The target is a tail assembly chaperone from an unclassified Amycolatopsis, possibly a single domain of that protein.

Target sequence: MAVKTFKVAARRAGSSKKKADVPFKLTGDSTIYHINGETSGDALAVLSAEFAQAEDAKDNVKLTSAFLEMLQAMFTEDTYRALTAKIRTGKLAIDELTPVIEWAVEELSGRPTTSQSA

Starting minibinder sequence: SLREIGLRFQIIFHAAQVRRGRRRRSRASDRLYRRAVRRYMRSSGDEEDAARRLAEALSPEDIEALEELLERYGEEDPEFREYAELILRAARQ

All structures and binding effects described here, however plausible, are computed predictions rather than measurements.

In predicted binding, E75D has the advantage over the starting sequence. Position 75, in the binder's fourth helix, makes no lasting contact with the target as either glutamate or the shorter aspartate. Elsewhere, binder R39 gains contact with target A52, while binder R35 loses its salt bridge to target D56. These shifts offer no clear explanation for the gain. The variant becomes the parent sequence, on which the next mutation is made.

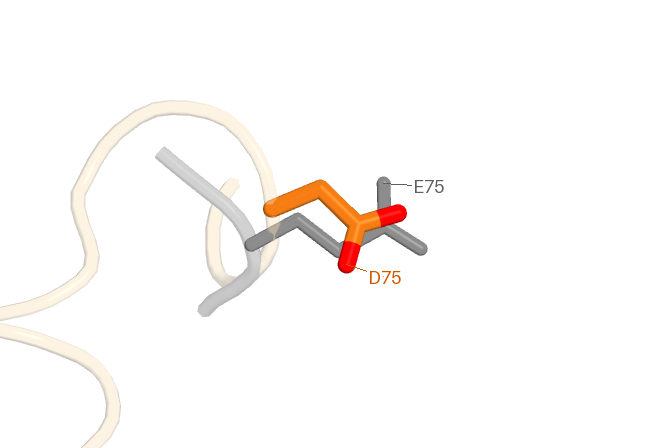
E75D, with no target residue near enough to draw; close-ups show the old side chain in gray, the new one in orange and target residues in blue. These views use one predicted model apiece and draw its polar contacts as dashes; the description keeps to bonds found in a majority of the models.

Introducing Y83H yields an improvement in predicted binding. This position lies in the binder's fifth helix, and neither tyrosine nor the smaller, more polar histidine engages the target steadily. The contacts do not account for the benefit, which may arise within the binder itself. H83 is carried forward.

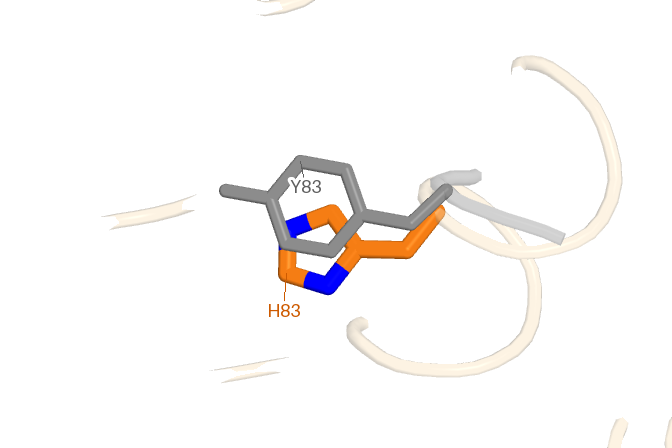
Y83H, with no target residue close enough to be shown.

R8A is expected to weaken binding greatly. In the parent sequence, R8 of the binder's first helix lies against target E102 and forms a salt bridge with it. Alanine has neither the reach nor the charge to do so, and binder L7 and R39 also lose contact with target E55 and A52, respectively. The charge pair probably helps hold the helix in position, and R8 is retained.

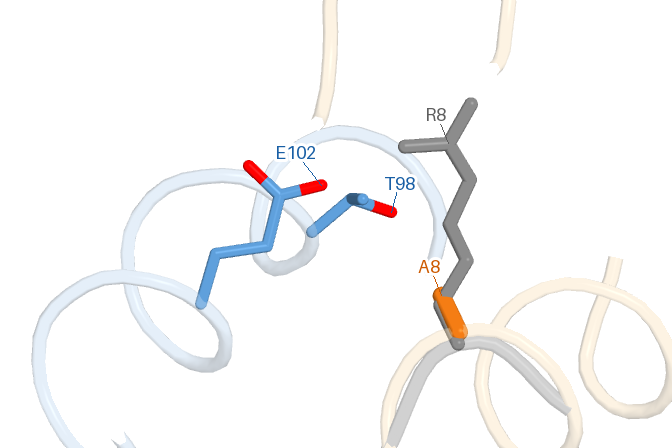
R8A, shown with target T98 and E102.

Following F13V, the modelled complex is less stable. The ring of binder F13, also in the first helix, rests on target L44, A45 and S48. Valine keeps L44 and touches V105, but gives up A45 and S48. Further along, binder I5 draws away from target T98 and I101, and binder R8 packs less closely against target E102. A small branched side chain seems unable to cover this patch as the ring does, so the mutation is discarded.

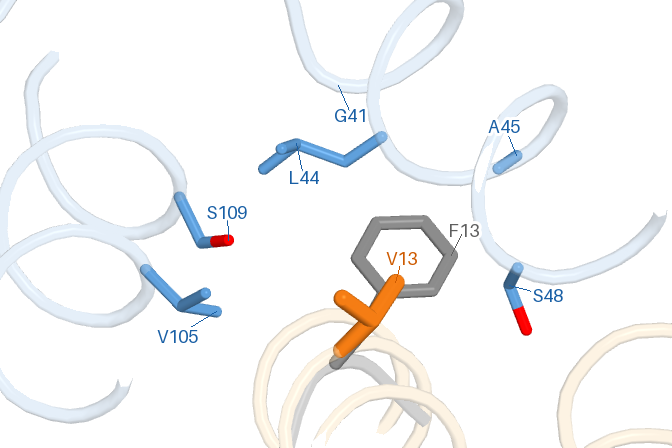
F13V, with target L44, A45, S48 and V105 among the surrounding residues.

When the double mutation R3E and G6F is compared with the parent sequence, predicted binding favors the parent by a wide margin. Both sites are in the first helix, where binder R3 forms a salt bridge with target E55 and binder G6 only grazes target F51. The variant cannot be placed reliably on the target, so its contacts are unknown. A glutamate could repel E55, and a phenylalanine could crowd a space that glycine leaves open, but the two effects cannot be separated. Neither mutation is kept.

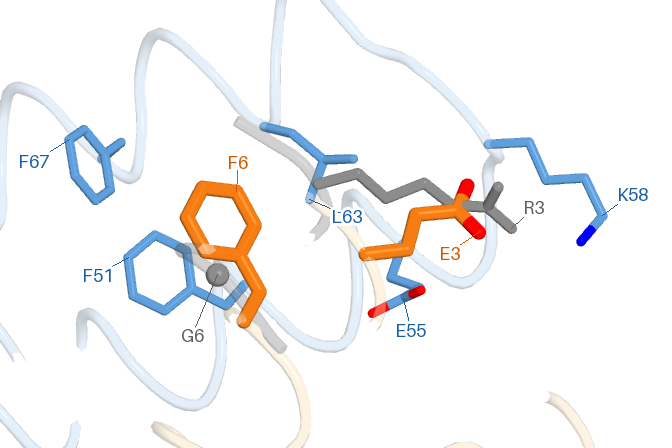
R3E and G6F, shown with target F51, E55, K58, L63 and F67.

Introducing I12V produces no appreciable shift in predicted binding. Binder I12, in the first helix, sits against target E102, V105 and E106. Valine, shorter by a methyl group, holds E102 and V105 but loses E106, and binder Q10 slips off target S48. The smaller side chain appears adequate in this setting but brings no benefit, and the parent sequence is unchanged.

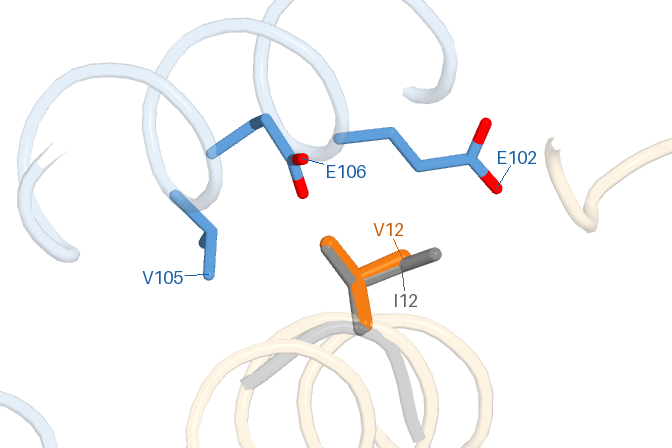
I12V beside target E102, V105 and E106.

R20F is expected to weaken binding. Binder R20, further along the first helix, only brushes the target stretch from S109 to P112. Phenylalanine settles against target S109 and G110, and new hydrogen bonds join binder R3 to target N60 and binder R22 to the backbone of target S109. However, binder I5 loses target I101 and binder F9 loses target M74. The added contacts at the edge may not compensate for poorer hydrophobic packing at the center. R20 stays.

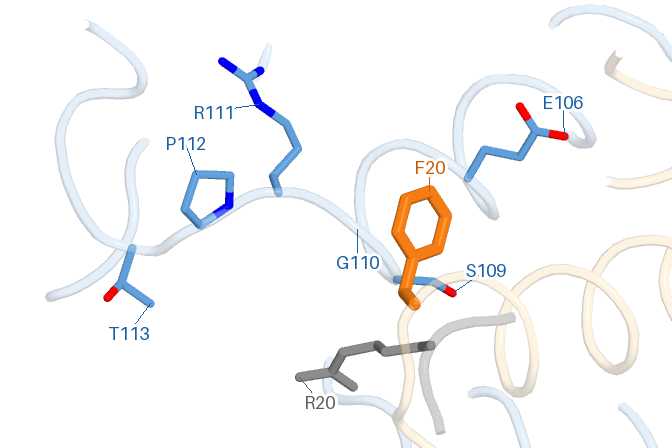
R20F, shown with target E106 and the stretch from S109 to T113.

Following R3H, the complex is predicted to be far less stable. Binder R3 packs against target E55 and pairs with its charge, despite lying near the positive K58 of the target. Histidine hydrogen-bonds to E55 and touches target L63, but the salt bridge disappears, as does the contact between binder I5 and target T98. A shorter, mostly neutral side chain is apparently a poor substitute, consistent with the earlier loss when R3 was replaced alongside G6. Arginine is retained.

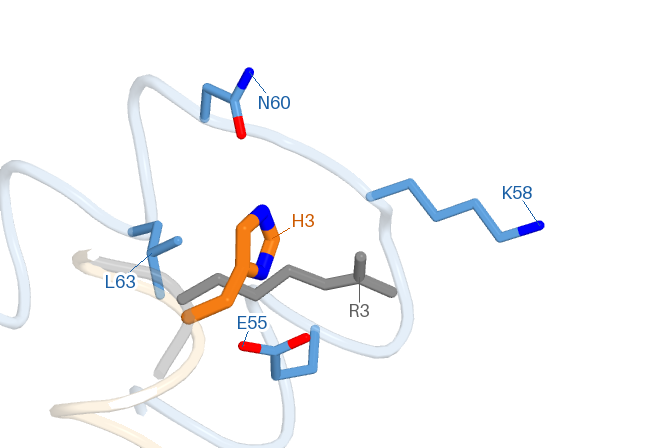
R3H, shown with target E55, K58, N60 and L63.

Between F9Q and the parent sequence, the predicted advantage lies heavily with the parent. Binder F9 projects from the first helix into a largely hydrophobic pocket formed by target L44, L47, S48, F51, M70, M74 and V105. With glutamine, no dependable binding arrangement emerges. A polar amide is costly to bury among such side chains and cannot fill the space of an aromatic ring, which suggests that F9 is a central anchor. It remains in place.

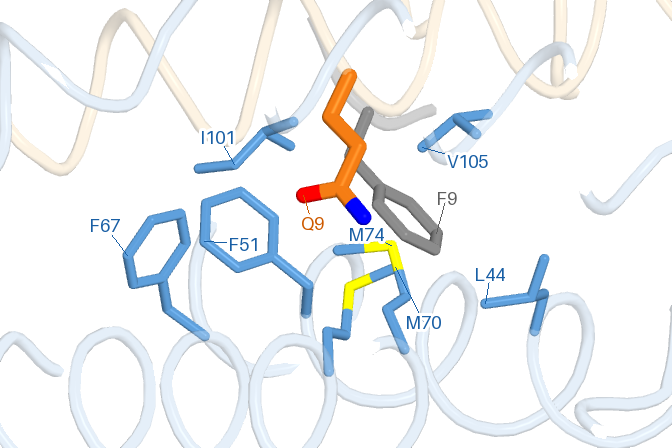
F9Q amid target residues including L44, F51, M70, M74 and V105.

Introducing I5L and V18Y together gives an improvement in predicted binding. Both lie in the first helix. Binder I5 contacts target F67, I94, T98 and I101, and leucine, which branches further from the backbone, extends this set to M70 and L97. Binder R8 also gains target T98 and binder F9 gains target I101, although binder H14 loses its hydrogen bond to target S48. Position 18 has no steady target contact as valine or tyrosine. Fuller packing at position 5 is a plausible cause, but neither mutation is tested alone. Both enter the parent sequence.

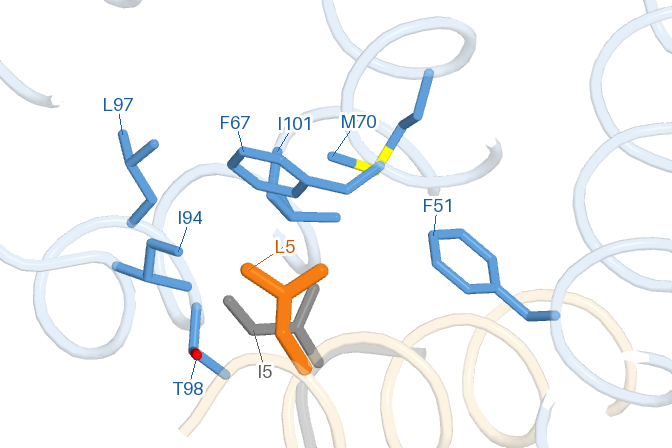
I5L, shown with target residues including F67, M70, I94, L97, T98 and I101.

L5S is expected to weaken binding severely. Serine keeps contact with target F67 and T98 and hydrogen-bonds to the latter, but abandons the M70, I94, L97 and I101 contacts that leucine makes. Binder F9 also loses target L47 and S48, and binder R8 loses T98. New contacts from binder L7 to target F51 and from binder Q10 to the backbone of target S48 do not offset this. The site seems to need nonpolar bulk much more than a hydrogen bond, and L5 is kept.

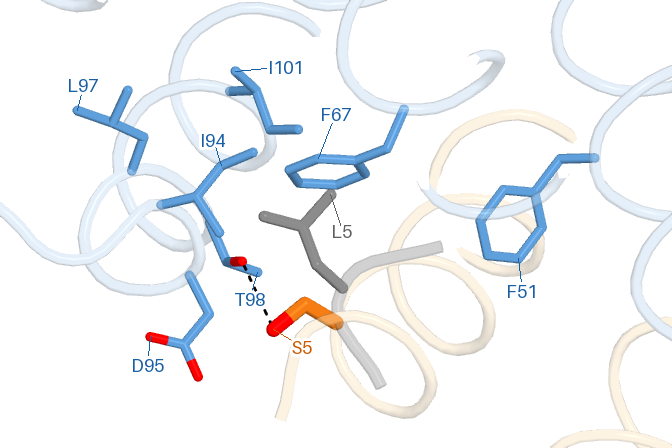
L5S, shown with target residues including F67, I94, L97, T98 and I101.

Following R20Y, the modelled complex is about as stable as before. In the current parent sequence, binder R20 rests on target S109 and hydrogen-bonds to its backbone. Tyrosine exchanges that bond for packing against S109 and G110, while binder R8 loses contact with target T98. Tyrosine's hydroxyl may suit this polar edge better than the bare ring of phenylalanine, although the two are tested in different parents. Neither improves on arginine, which is retained.

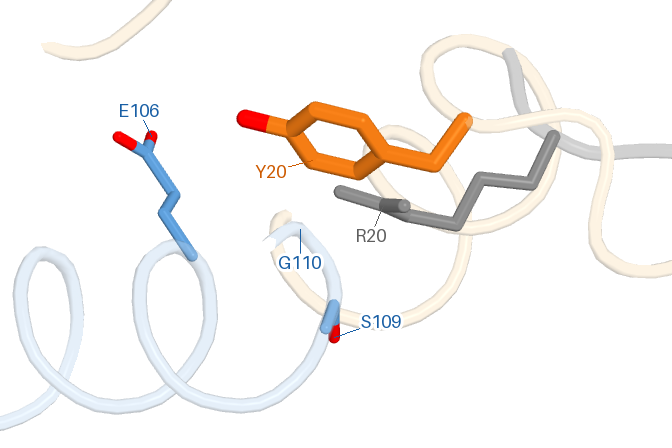
R20Y near target E106, S109 and G110.

Set against the parent sequence, R39L is at a disadvantage in predicted binding. From the binder's second helix, R39 lies across target A52 and E55 and forms a salt bridge with target D56. Leucine keeps only the contact with E55. In addition, binder L5 loses target L97 and binder F9 loses target I101. This acidic patch probably prefers a long, positively charged partner, and the mutation is dropped.

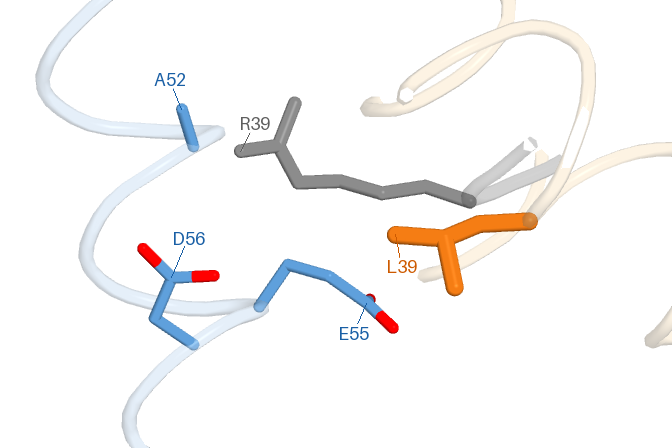
R39L, shown with target A52, E55 and D56.

Introducing I12V again, now in a parent sequence carrying L5 and Y18, yields an improvement in predicted binding. Here isoleucine contacts target E102 and V105, whereas valine reaches E106 as well, the reverse of the earlier comparison. The intervening mutations may have adjusted how the helix sits, so that the smaller side chain fits more closely. A neutral substitution can thus become useful in a new background. V12 is carried forward.

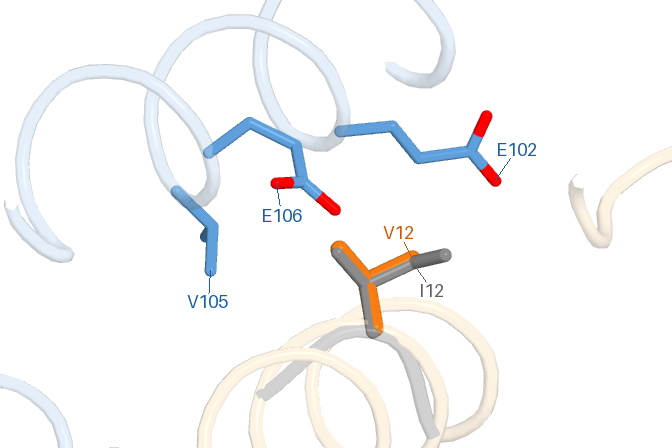
I12V in the later parent sequence, beside target E102, V105 and E106.

L2M is expected to weaken binding markedly. At the start of the first helix, binder L2 nestles among target L63, T64, F67 and I94. Methionine loses L63, while binder L5 loses target M70 and binder F9 loses target F51. Binder L7 picks up F51 and binder Q10 hydrogen-bonds to the backbone of target S48, suggesting a small shift of the helix. Both side chains are hydrophobic, so the branched shape of leucine is probably what matters. L2 stays.

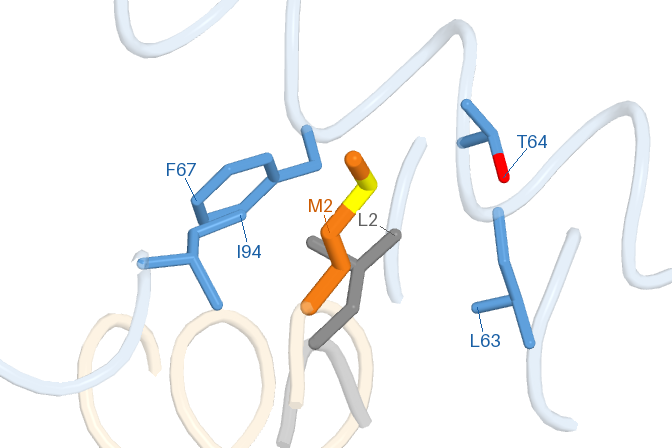
L2M among target L63, T64, F67 and I94.

Following F13W, the complex is predicted to be less stable. Tryptophan preserves the contacts of binder F13 with target L44, A45 and S48 and adds V105, so lost contacts cannot explain the decline. The larger ring may fit only with some strain. Since valine also fares worse, phenylalanine appears to be near the preferred size, and it is retained.

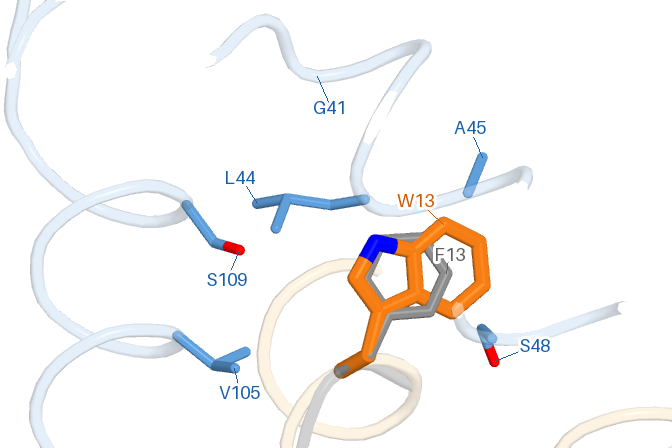
F13W, with target L44, A45, S48 and V105 among the surrounding residues.

In a comparison of L2P plus A16S with the parent sequence, predicted binding strongly favors the parent. Proline at binder position 2 keeps target F67 and I94 but loses L63 and T64. Further along the same helix, alanine 16 just reaches target E106 and S109, whereas serine hydrogen-bonds to S109 and the backbone of G110. Binder Q10 also gains a backbone hydrogen bond with target S48, but binder L5 loses target M70, and both L5 and F9 lose target I101. The methionine result makes the removal of L2 a likely contributor, though A16S is never assessed separately. Both mutations are discarded.

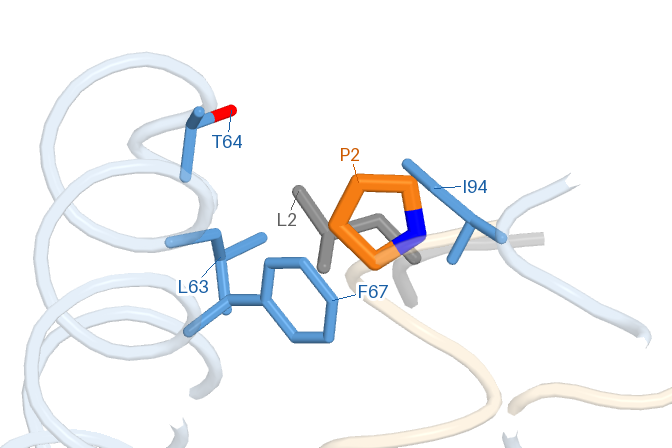
L2P, shown with target L63, T64, F67 and I94.

Introducing S1D brings essentially no change in predicted binding. The binder's first residue, just ahead of the first helix, makes a backbone hydrogen bond to target D95 as either serine or aspartate. Because this bond does not use the binder's side chain, it can plausibly survive the substitution, even with an added negative charge near D95. S1 is left in place.

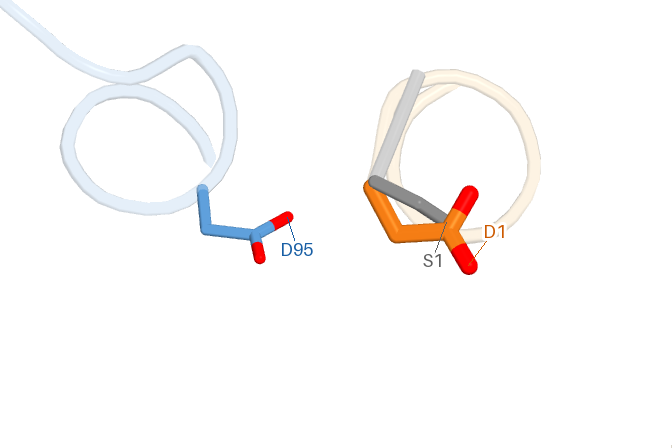
S1D beside target D95.

The best design overall combines E75D, Y83H, I5L, V18Y and I12V. It is predicted to bind far better than the starting sequence, and its interface is modelled with confidence.

Final minibinder sequence: SLRELGLRFQIVFHAAQYRRGRRRRSRASDRLYRRAVRRYMRSSGDEEDAARRLAEALSPEDIEALEELLERYGDEDPEFREHAELILRAARQ

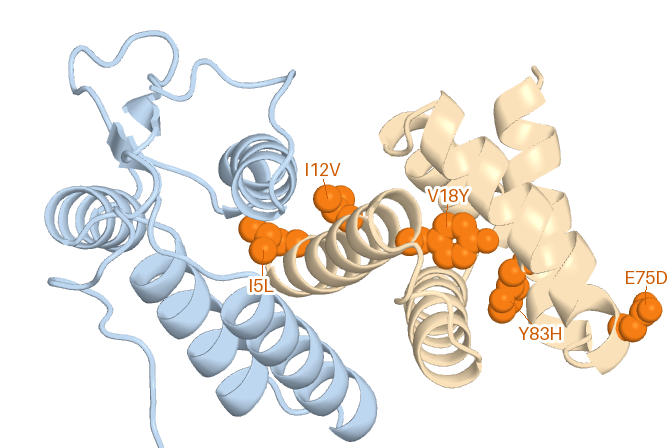
The whole final complex, with the target in pale blue, the binder in pale orange and the side chains that differ from the start as orange spheres.

For this target, the predictions favor a helix that lays closely fitting hydrophobic side chains along a nonpolar surface. Binder position 9 is best served by phenylalanine in the pocket around target L44, F51, M70 and M74. Leucine suits position 2, against target L63, F67 and I94, and position 5, against target F67, M70, L97 and I101, although its benefit over isoleucine there is seen only together with V18Y. Phenylalanine at position 13 covers target L44, A45 and S48, and valine at position 12 fits against target V105 in the later background. Around this core, the predictions favor arginines facing the target's acidic residues, with binder R3 paired to E55, R8 to E102 and R39 to D56.

The changes to avoid, according to the models, are polar residues at binder positions 5 and 9, removal of those arginines, and departures in size or shape at positions 2 and 13. Extra hydrogen bonds or peripheral contacts do not appear to compensate for a loosened core, and aromatic rings at position 20 bring no predicted gain. Position 1 tolerates aspartate, while D75 and H83 are favored for reasons that the interface contacts leave unexplained.